Target, a thioesterase from Saprospirales: MFTYDHQKRVSYGETDQMGYLYYGNYPLLYEIGRTESIRSLGLRYRDMEVNDRVMMPVLHMEARYLAPIKYDDNLTIRTIIKELPTKMIKFDHEIYNEELELCHRAYVKLFFVDMDTNKRVTTPIALQQALKSYYE

Starting nanobody, numbered sequentially along its chain: QVQLAETGGGLVQPGGARTLSCAASESISSLADVGWYRQAPGKPRELVAEIFGDGSTYYGDSLKGRFTISRDNAANTVNLQMNNLAPEDTALYYCNAISFRGRYFRSYWGQGTQVTVSS

A model of the two together, with the target as the first chain:
Amino acid sequence: MFTYDHQKRVSYGETDQMGYLYYGNYPLLYEIGRTESIRSLGLRYRDMEVNDRVMMPVLHMEARYLAPIKYDDNLTIRTIIKELPTKMIKFDHEIYNEELELCHRAYVKLFFVDMDTNKRVTTPIALQQALKSYYE
Amino acid sequence: QVQLAETGGGLVQPGGARTLSCAASESISSLADVGWYRQAPGKPRELVAEIFGDGSTYYGDSLKGRFTISRDNAANTVNLQMNNLAPEDTALYYCNAISFRGRYFRSYWGQGTQVTVSS
């Protein structure tokens, strides 16, 4: 199955008064993970929207806050696609600190939608072809 | 608000066929997807079939290719052709539609139409 790790350092502006990553900023980490994982497949989310006219609106997300994340932590944002997407895509995210402690788990479920008609569509062919060998 | 009306239910003999029709209060072509679900007594509601804007169709695992979903834009309906019906297909069949507007999905359900397969 496909897995991709992205490194990101927590900036001061992302933290609350106590120096912890503000809970409302975690979805931005998921978005970074999704975008960079797609890029690692030789694709760009921007091109999917601009050229293919397909967007991925969020349907549902869930999160578990397991350990604190602090200012200046260098995070590993792991993005996992457990199943080859067909009618939707699910990203699982794991966020580790520098000590490799699992601090956070989440998943995000997204539909594929034609931007011009607002109708649901199946997974874009380029994305499915890029992922296919990871699932055989 | 999208209103959905199911028709075509009723009593049918084993091995028989039946077409269910779902009419919508707005154009089917403006909806993100349309599908059929069913609920038998004492069982959870389950997916029967759905059709996407690109014409892709998906079916529930237990249906073994006996059912076909299609879109009729001229009649403004989404139809479910059911063949080789058996007593286990007895259920209340619901139309479901999803709209996508303002970056939000909304789900709509019809009242359902009963299909009863006699033993």

All structures and effects on binding described here were predicted by computation, not measured.

## Mutant 1: CDR1 and CDR2

The first edits to the nanobody were S29->T + D54->S. S29 hydrogen-bonded to the backbone of target K119, while D54 lay against target V121 and hydrogen-bonded to the T122 backbone.

Predicted affinity was lower. T29 kept its bond, but S54 traded both contacts for a bond to the target's R120 backbone, which binder G53 stopped bonding to. Contacts also shifted in CDR3. Losing the hold on V121 and T122 may explain the decline.

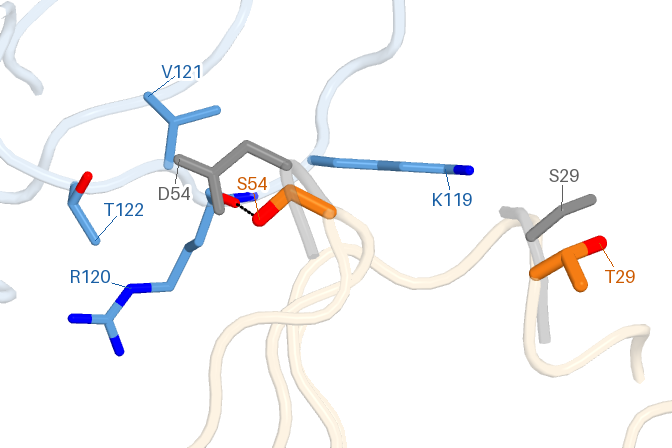
S29->T and D54->S beside target K119 to T122, with old side chains gray, new ones orange and target residues blue. Throughout, dashed lines are the polar contacts of just the one model drawn; the discussion ignores those that don't recur across predictions.

## Mutant 2: All three CDRs

Next came A32->I + D54->W + F105->W. A32 shared a backbone-to-backbone hydrogen bond with target R120, D54 held target V121 and T122, and F105 covered the target's hydrophobic P57, L59, F111 and V113.

This mutant was predicted to bind far more weakly, and the model could not place it reliably. All three side chains grew, so crowding is a plausible cause.

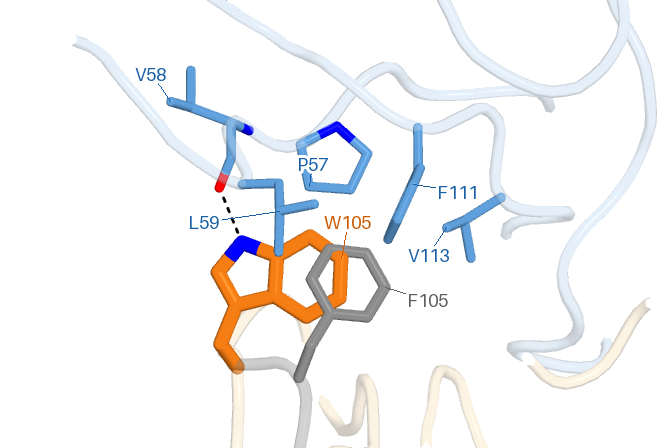
F105->W with target P57, L59, F111 and V113.

## Mutant 3: An alanine and two phenylalanines

In A32->E + F52->V + F100->W, the alanine was again the one bonded to target R120. F52 rested on target K87, R120 and V121, and F100 on target M55, P57, V113 and N118.

Predicted binding was sharply reduced, with no dependable structure of the complex. Valine may have reached too little of the target, or the larger residues may not have fitted.

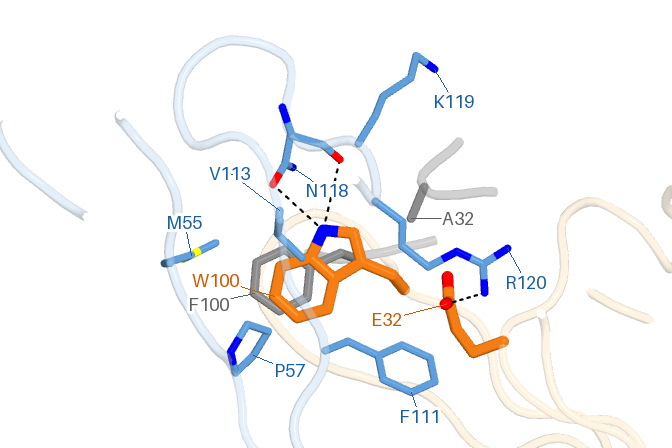
F100->W and A32->E near target M55, P57, V113, N118 and R120.

## Mutant 4: Aromatic to aliphatic

F52->M + F105->I replaced the ring against target K87, R120 and V121 and the ring over target P57, L59, F111 and V113.

By the model, this mutant was much less likely to bind, and its position on the target was uncertain. Both replacements are hydrophobic, which suggests that shape also matters at one or both sites.

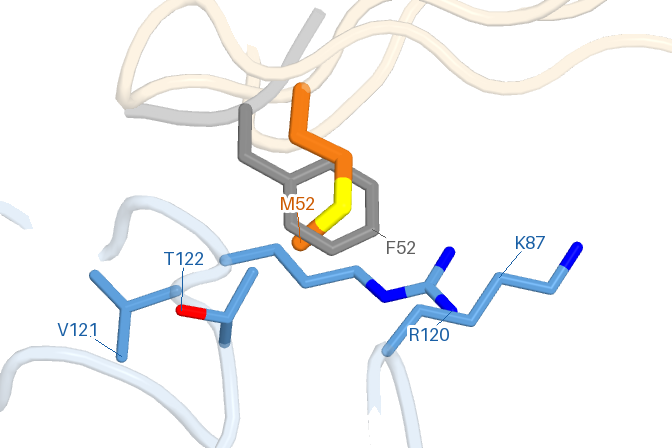
F52->M beside target K87, R120 and V121.

## Mutant 5: Positions 31, 52 and 54

The edits were L31->A + F52->I + D54->T. L31 only grazed target K119, whereas F52 and D54 both leaned on target V121, with F52 also reaching K87 and R120, and D54 bonding to T122.

A far weaker binder was expected, and no convincing complex emerged. Isoleucine and threonine both branch close to the backbone, which may suit this part of CDR2 poorly.

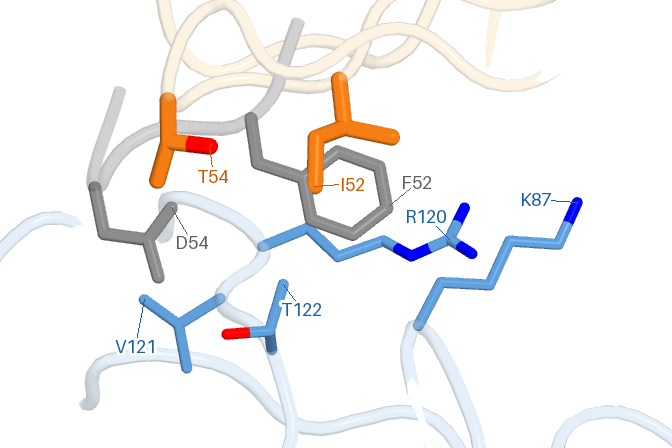
F52->I and D54->T with target K87, R120, V121 and T122.

## Mutant 6: Two residues near the target's arginine

A32->H + I98->L changed the alanine that paired backbones with target R120 and a CDR3 isoleucine that brushed target F111 and R120.

Predicted affinity was much lower, and the binding mode was unresolved. A ring at position 32 could hold the two backbones apart, although the subtler edit at 98 cannot be ruled out.

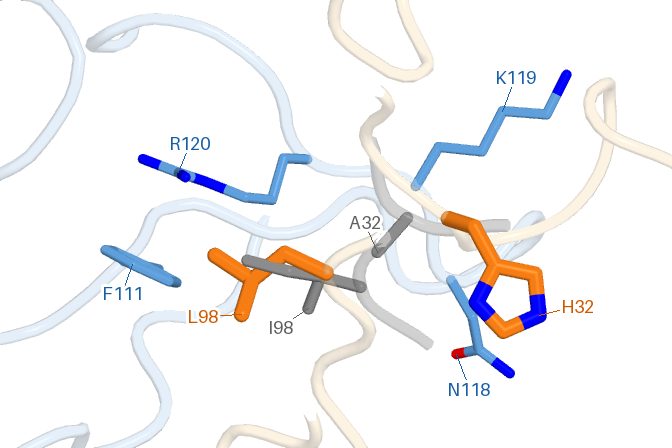
A32->H and I98->L, laid onto the earlier design's pose, near target F111, K119 and R120.

## Mutant 7: A glycine and a tyrosine

G53->S + Y58->M altered CDR2. G53 made another backbone-to-backbone bond with target R120, and Y58 lay on target K87 while hydrogen-bonding to T122.

The mutant was predicted to bind much more weakly and had no trustworthy placement. Methionine lacks tyrosine's flat ring and hydroxyl, so it may have failed to link K87 and T122.

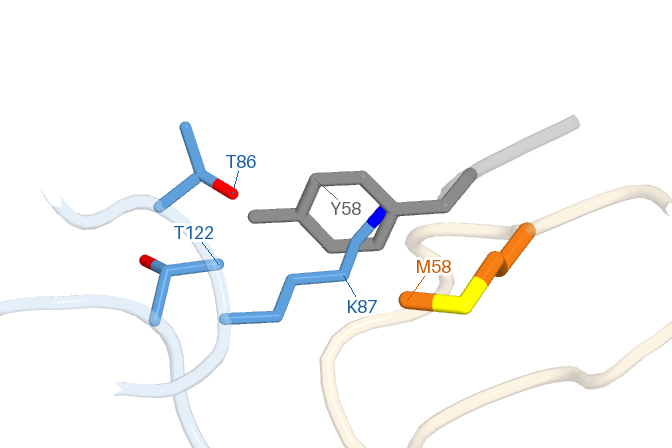
Y58->M with target T86, K87 and T122.

## Mutant 8: Neighbors in CDR1

Both residues changed by A32->P + D33->L engaged target R120, A32 through its backbone and D33 through packing and a salt bridge.

Predicted binding was greatly reduced, leaving the contacts unknown. Proline may have distorted the loop, and leucine offers the arginine no polar partner.

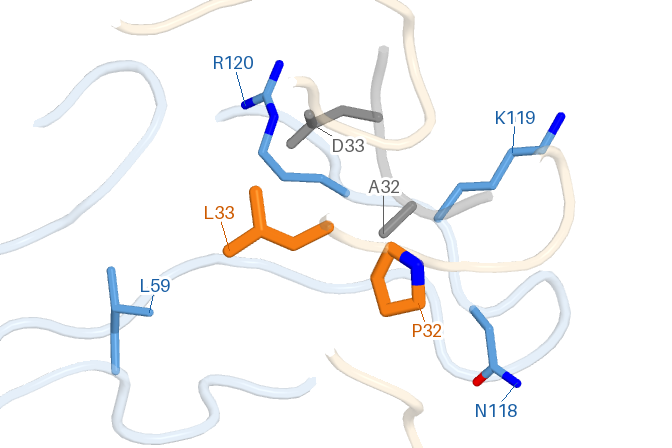
A32->P and D33->L near target N118, K119 and R120.

## Mutant 9: Two aspartates and a ring

D33->A + D54->N + F100->N replaced the aspartate paired with target R120, the aspartate at target V121 and T122, and the ring on target M55, P57, V113 and N118.

The model rated binding far less likely and settled on no clear arrangement. Alanine cannot hydrogen-bond through its side chain, and a small, polar residue at 100 would probably cover that largely nonpolar surface poorly.

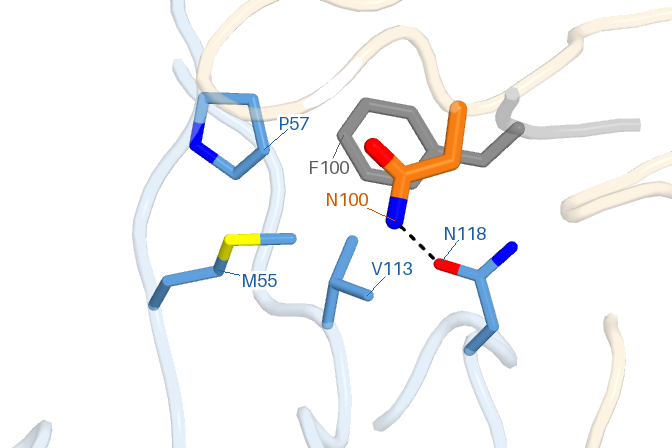
F100->N with target M55, P57, V113 and N118.

## Mutant 10: Positions 33, 56 and 100

This mutant carried D33->Y + S56->R + F100->P. D33 formed the salt bridge with target R120, S56 just reached target T122, and F100 spanned target M55, P57, V113 and N118.

Predicted affinity was far lower, with no credible bound structure. Tyrosine may be too bulky beside R120, and proline would both remove a broad contact surface and constrain CDR3.

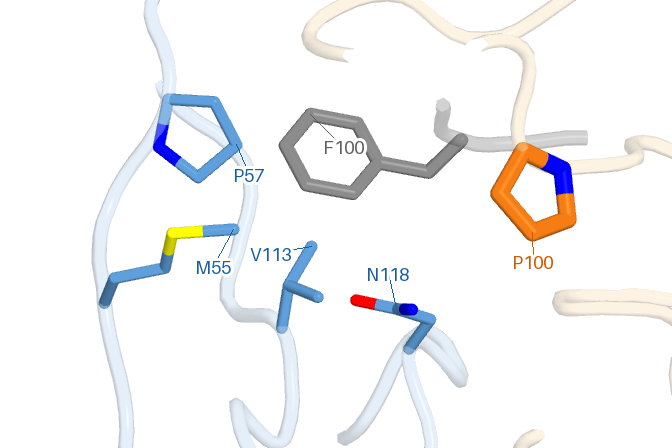
F100->P beside target M55, P57, V113 and N118.

## Mutant 11: Neighbors in CDR2

G53->D + D54->A moved an aspartate one place along the loop. G53 had bonded to the target's R120 backbone, and D54 had engaged target V121 and T122.

The result was expected to be a weaker binder. D53 kept the backbone bond and touched V121, but A54 made no lasting contact. As in mutant 1, the bond from position 54 to T122 was gone, which suggests that it contributes.

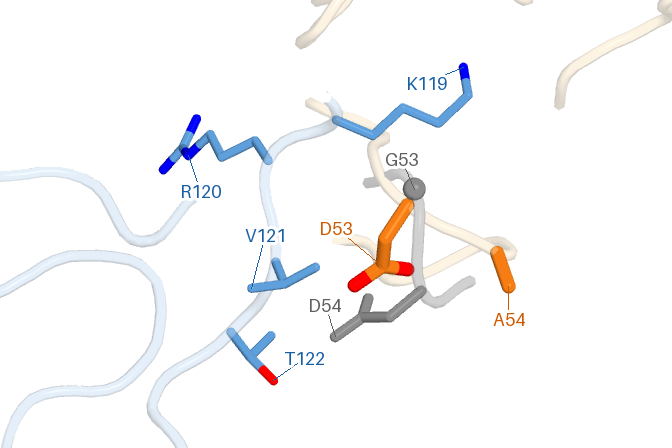
G53->D and D54->A with target R120, V121 and T122.

## Mutant 12: One edit in each CDR

The edits were L31->F + F52->L + R101->K. L31 skimmed target K119, F52 sat against target K87, R120 and V121, and R101 had no consistent partner on the target.

This mutant was predicted to bind more tightly and became the best design so far, with all three edits carried forward. L52 kept the same partners, F31 remained marginal and K101 still made no stable contact. Nearby, binder E50 added packing against target K87, D54 gained a backbone-to-backbone bond with target R120, and Y58 reached target T86. Leucine may have let CDR2 settle closer, though its effect was not isolated.

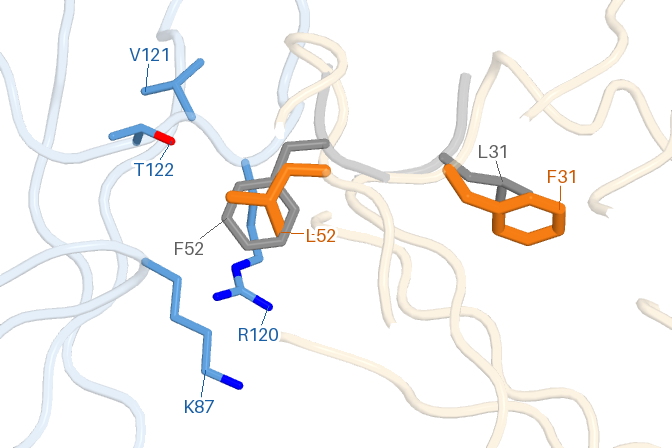
F52->L and L31->F with target K87, R120, V121 and T122.

## Mutant 13: An aspartate and an arginine

D33->S + R103->Y was made on this new background. D33 formed a salt bridge with target R120, and R103 made only slight contact with target M55.

Predicted binding was improved, and both edits joined the best design so far. S33 hydrogen-bonded to R120 and still lay against it, while Y103 settled onto M55; binder E50 lost its added packing on target K87. A small polar residue apparently suffices at 33, perhaps because E50 also balances the charge of R120. An aromatic ring suits methionine's nonpolar side chain, but either edit could account for the gain.

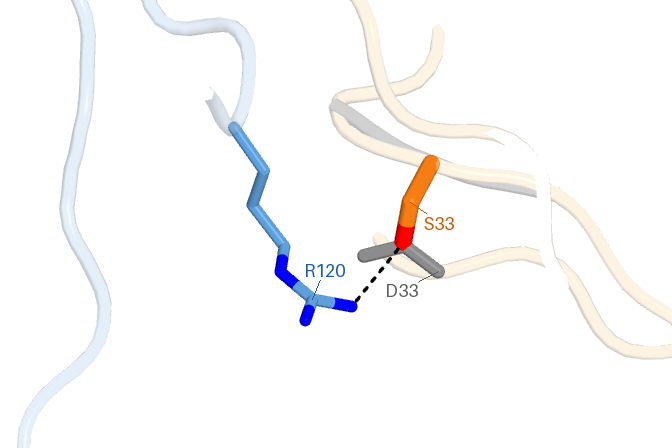
D33->S beside target R120.

## Mutant 14: Positions 32, 52 and 105

Next was A32->D + L52->Y + F105->V. A32 now nestled against target K119 and R120 while keeping its backbone bond. L52 touched target K87, R120 and V121, and F105 covered target P57, L59, F111 and V113.

Predicted affinity was much lower than for the best design so far, and the complex could not be modelled with confidence. Valine may be too small for the hydrophobic patch, while aspartate and tyrosine may crowd their sites.

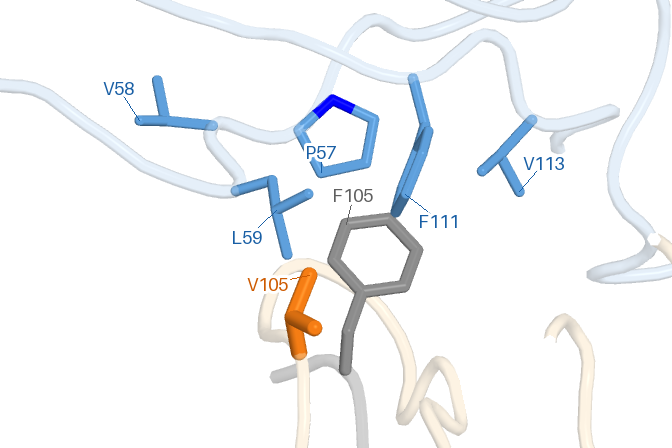
F105->V with target P57, L59, F111 and V113.

## Mutant 15: Two serines

S29->D + S107->E added two negative charges. S29 bonded to the backbone of target K119, and S107 had no persistent target contact.

Predicted binding was essentially unchanged, so neither edit was kept. D29 preserved the bond and added a salt bridge with K119, while E107 stayed unengaged. An exposed charge pair may gain little because water already solvates both partners well.

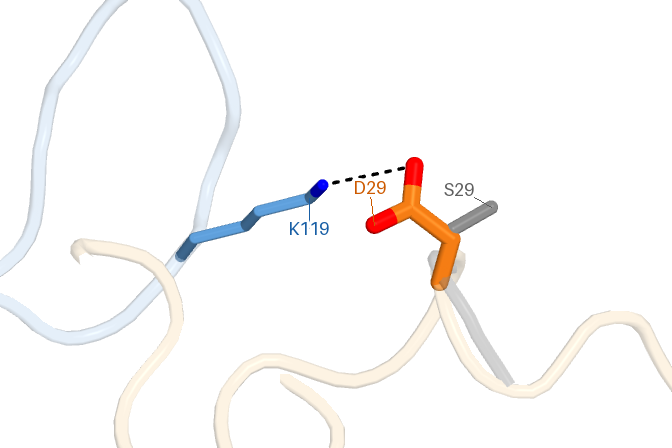
S29->D beside target K119.

## Mutant 16: CDR1 and CDR3

A32->D + F100->Y + Y103->N changed the alanine against target K119 and R120, the ring on target M55, P57, V113 and N118, and the tyrosine on target M55.

This mutant was expected to be a much weaker binder, and its placement was unreliable. Aspartate may not fit at 32 despite the positive charges nearby, and both CDR3 edits add polarity near a mostly nonpolar surface.

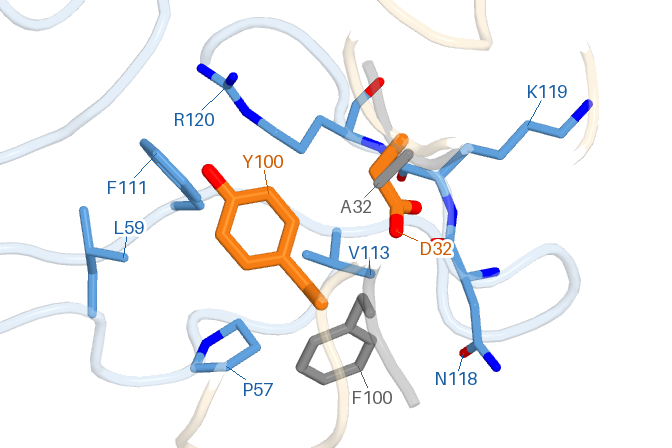
F100->Y and A32->D, laid onto the earlier design's pose, near target P57, V113, N118, K119 and R120.

## What the predictions favor

The best design overall was mutant 13, carrying L31->F + D33->S + F52->L + R101->K + R103->Y. It was predicted to bind far more tightly than the starting nanobody, with a confidently modelled interface.

Final sequence: QVQLAETGGGLVQPGGARTLSCAASESISSFASVGWYRQAPGKPRELVAEILGDGSTYYGDSLKGRFTISRDNAANTVNLQMNNLAPEDTALYYCNAISFKGYYFRSYWGQGTQVTVSS

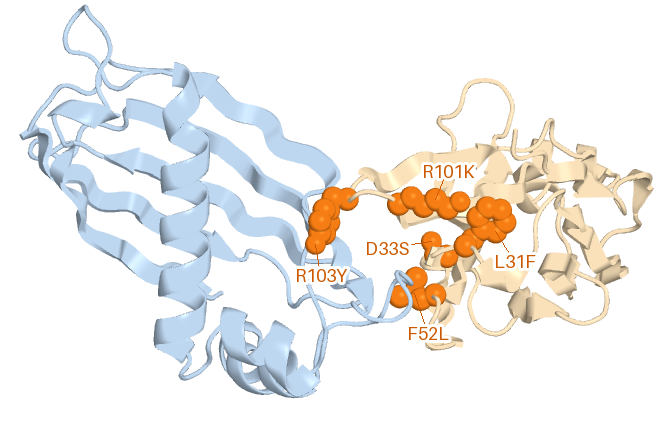
The final complex, with the target pale blue, the binder pale orange and side chains that differ from the start as orange spheres.

The predictions favor a close, polar fit along the target loop from K119 to T122. Binder A32, G53 and D54 pair backbones with R120, and D54 also holds V121 and T122. A small hydrogen-bonding residue suits position 33, and leucine suits 52. E50, never varied, forms salt bridges with target K87 and R120, while Y58 links target T86, K87 and T122.

On the target's hydrophobic patch, they favor aromatic rings from CDR3: F100 over M55, P57 and V113, F105 over P57, L59, F111 and V113, and Y103 on M55, with I98 adding contact to F111.

Every mutant that replaced A32, G53, D54, Y58, I98, F100 or F105 had lower predicted affinity, though edits always came in groups and individual blame is uncertain. The predictions argue for avoiding larger residues at 32, loss of the bond from 54 to T122, and changes to the rings at 100 and 105. Extra negative charge at the rim, even with a new salt bridge, brought no predicted gain.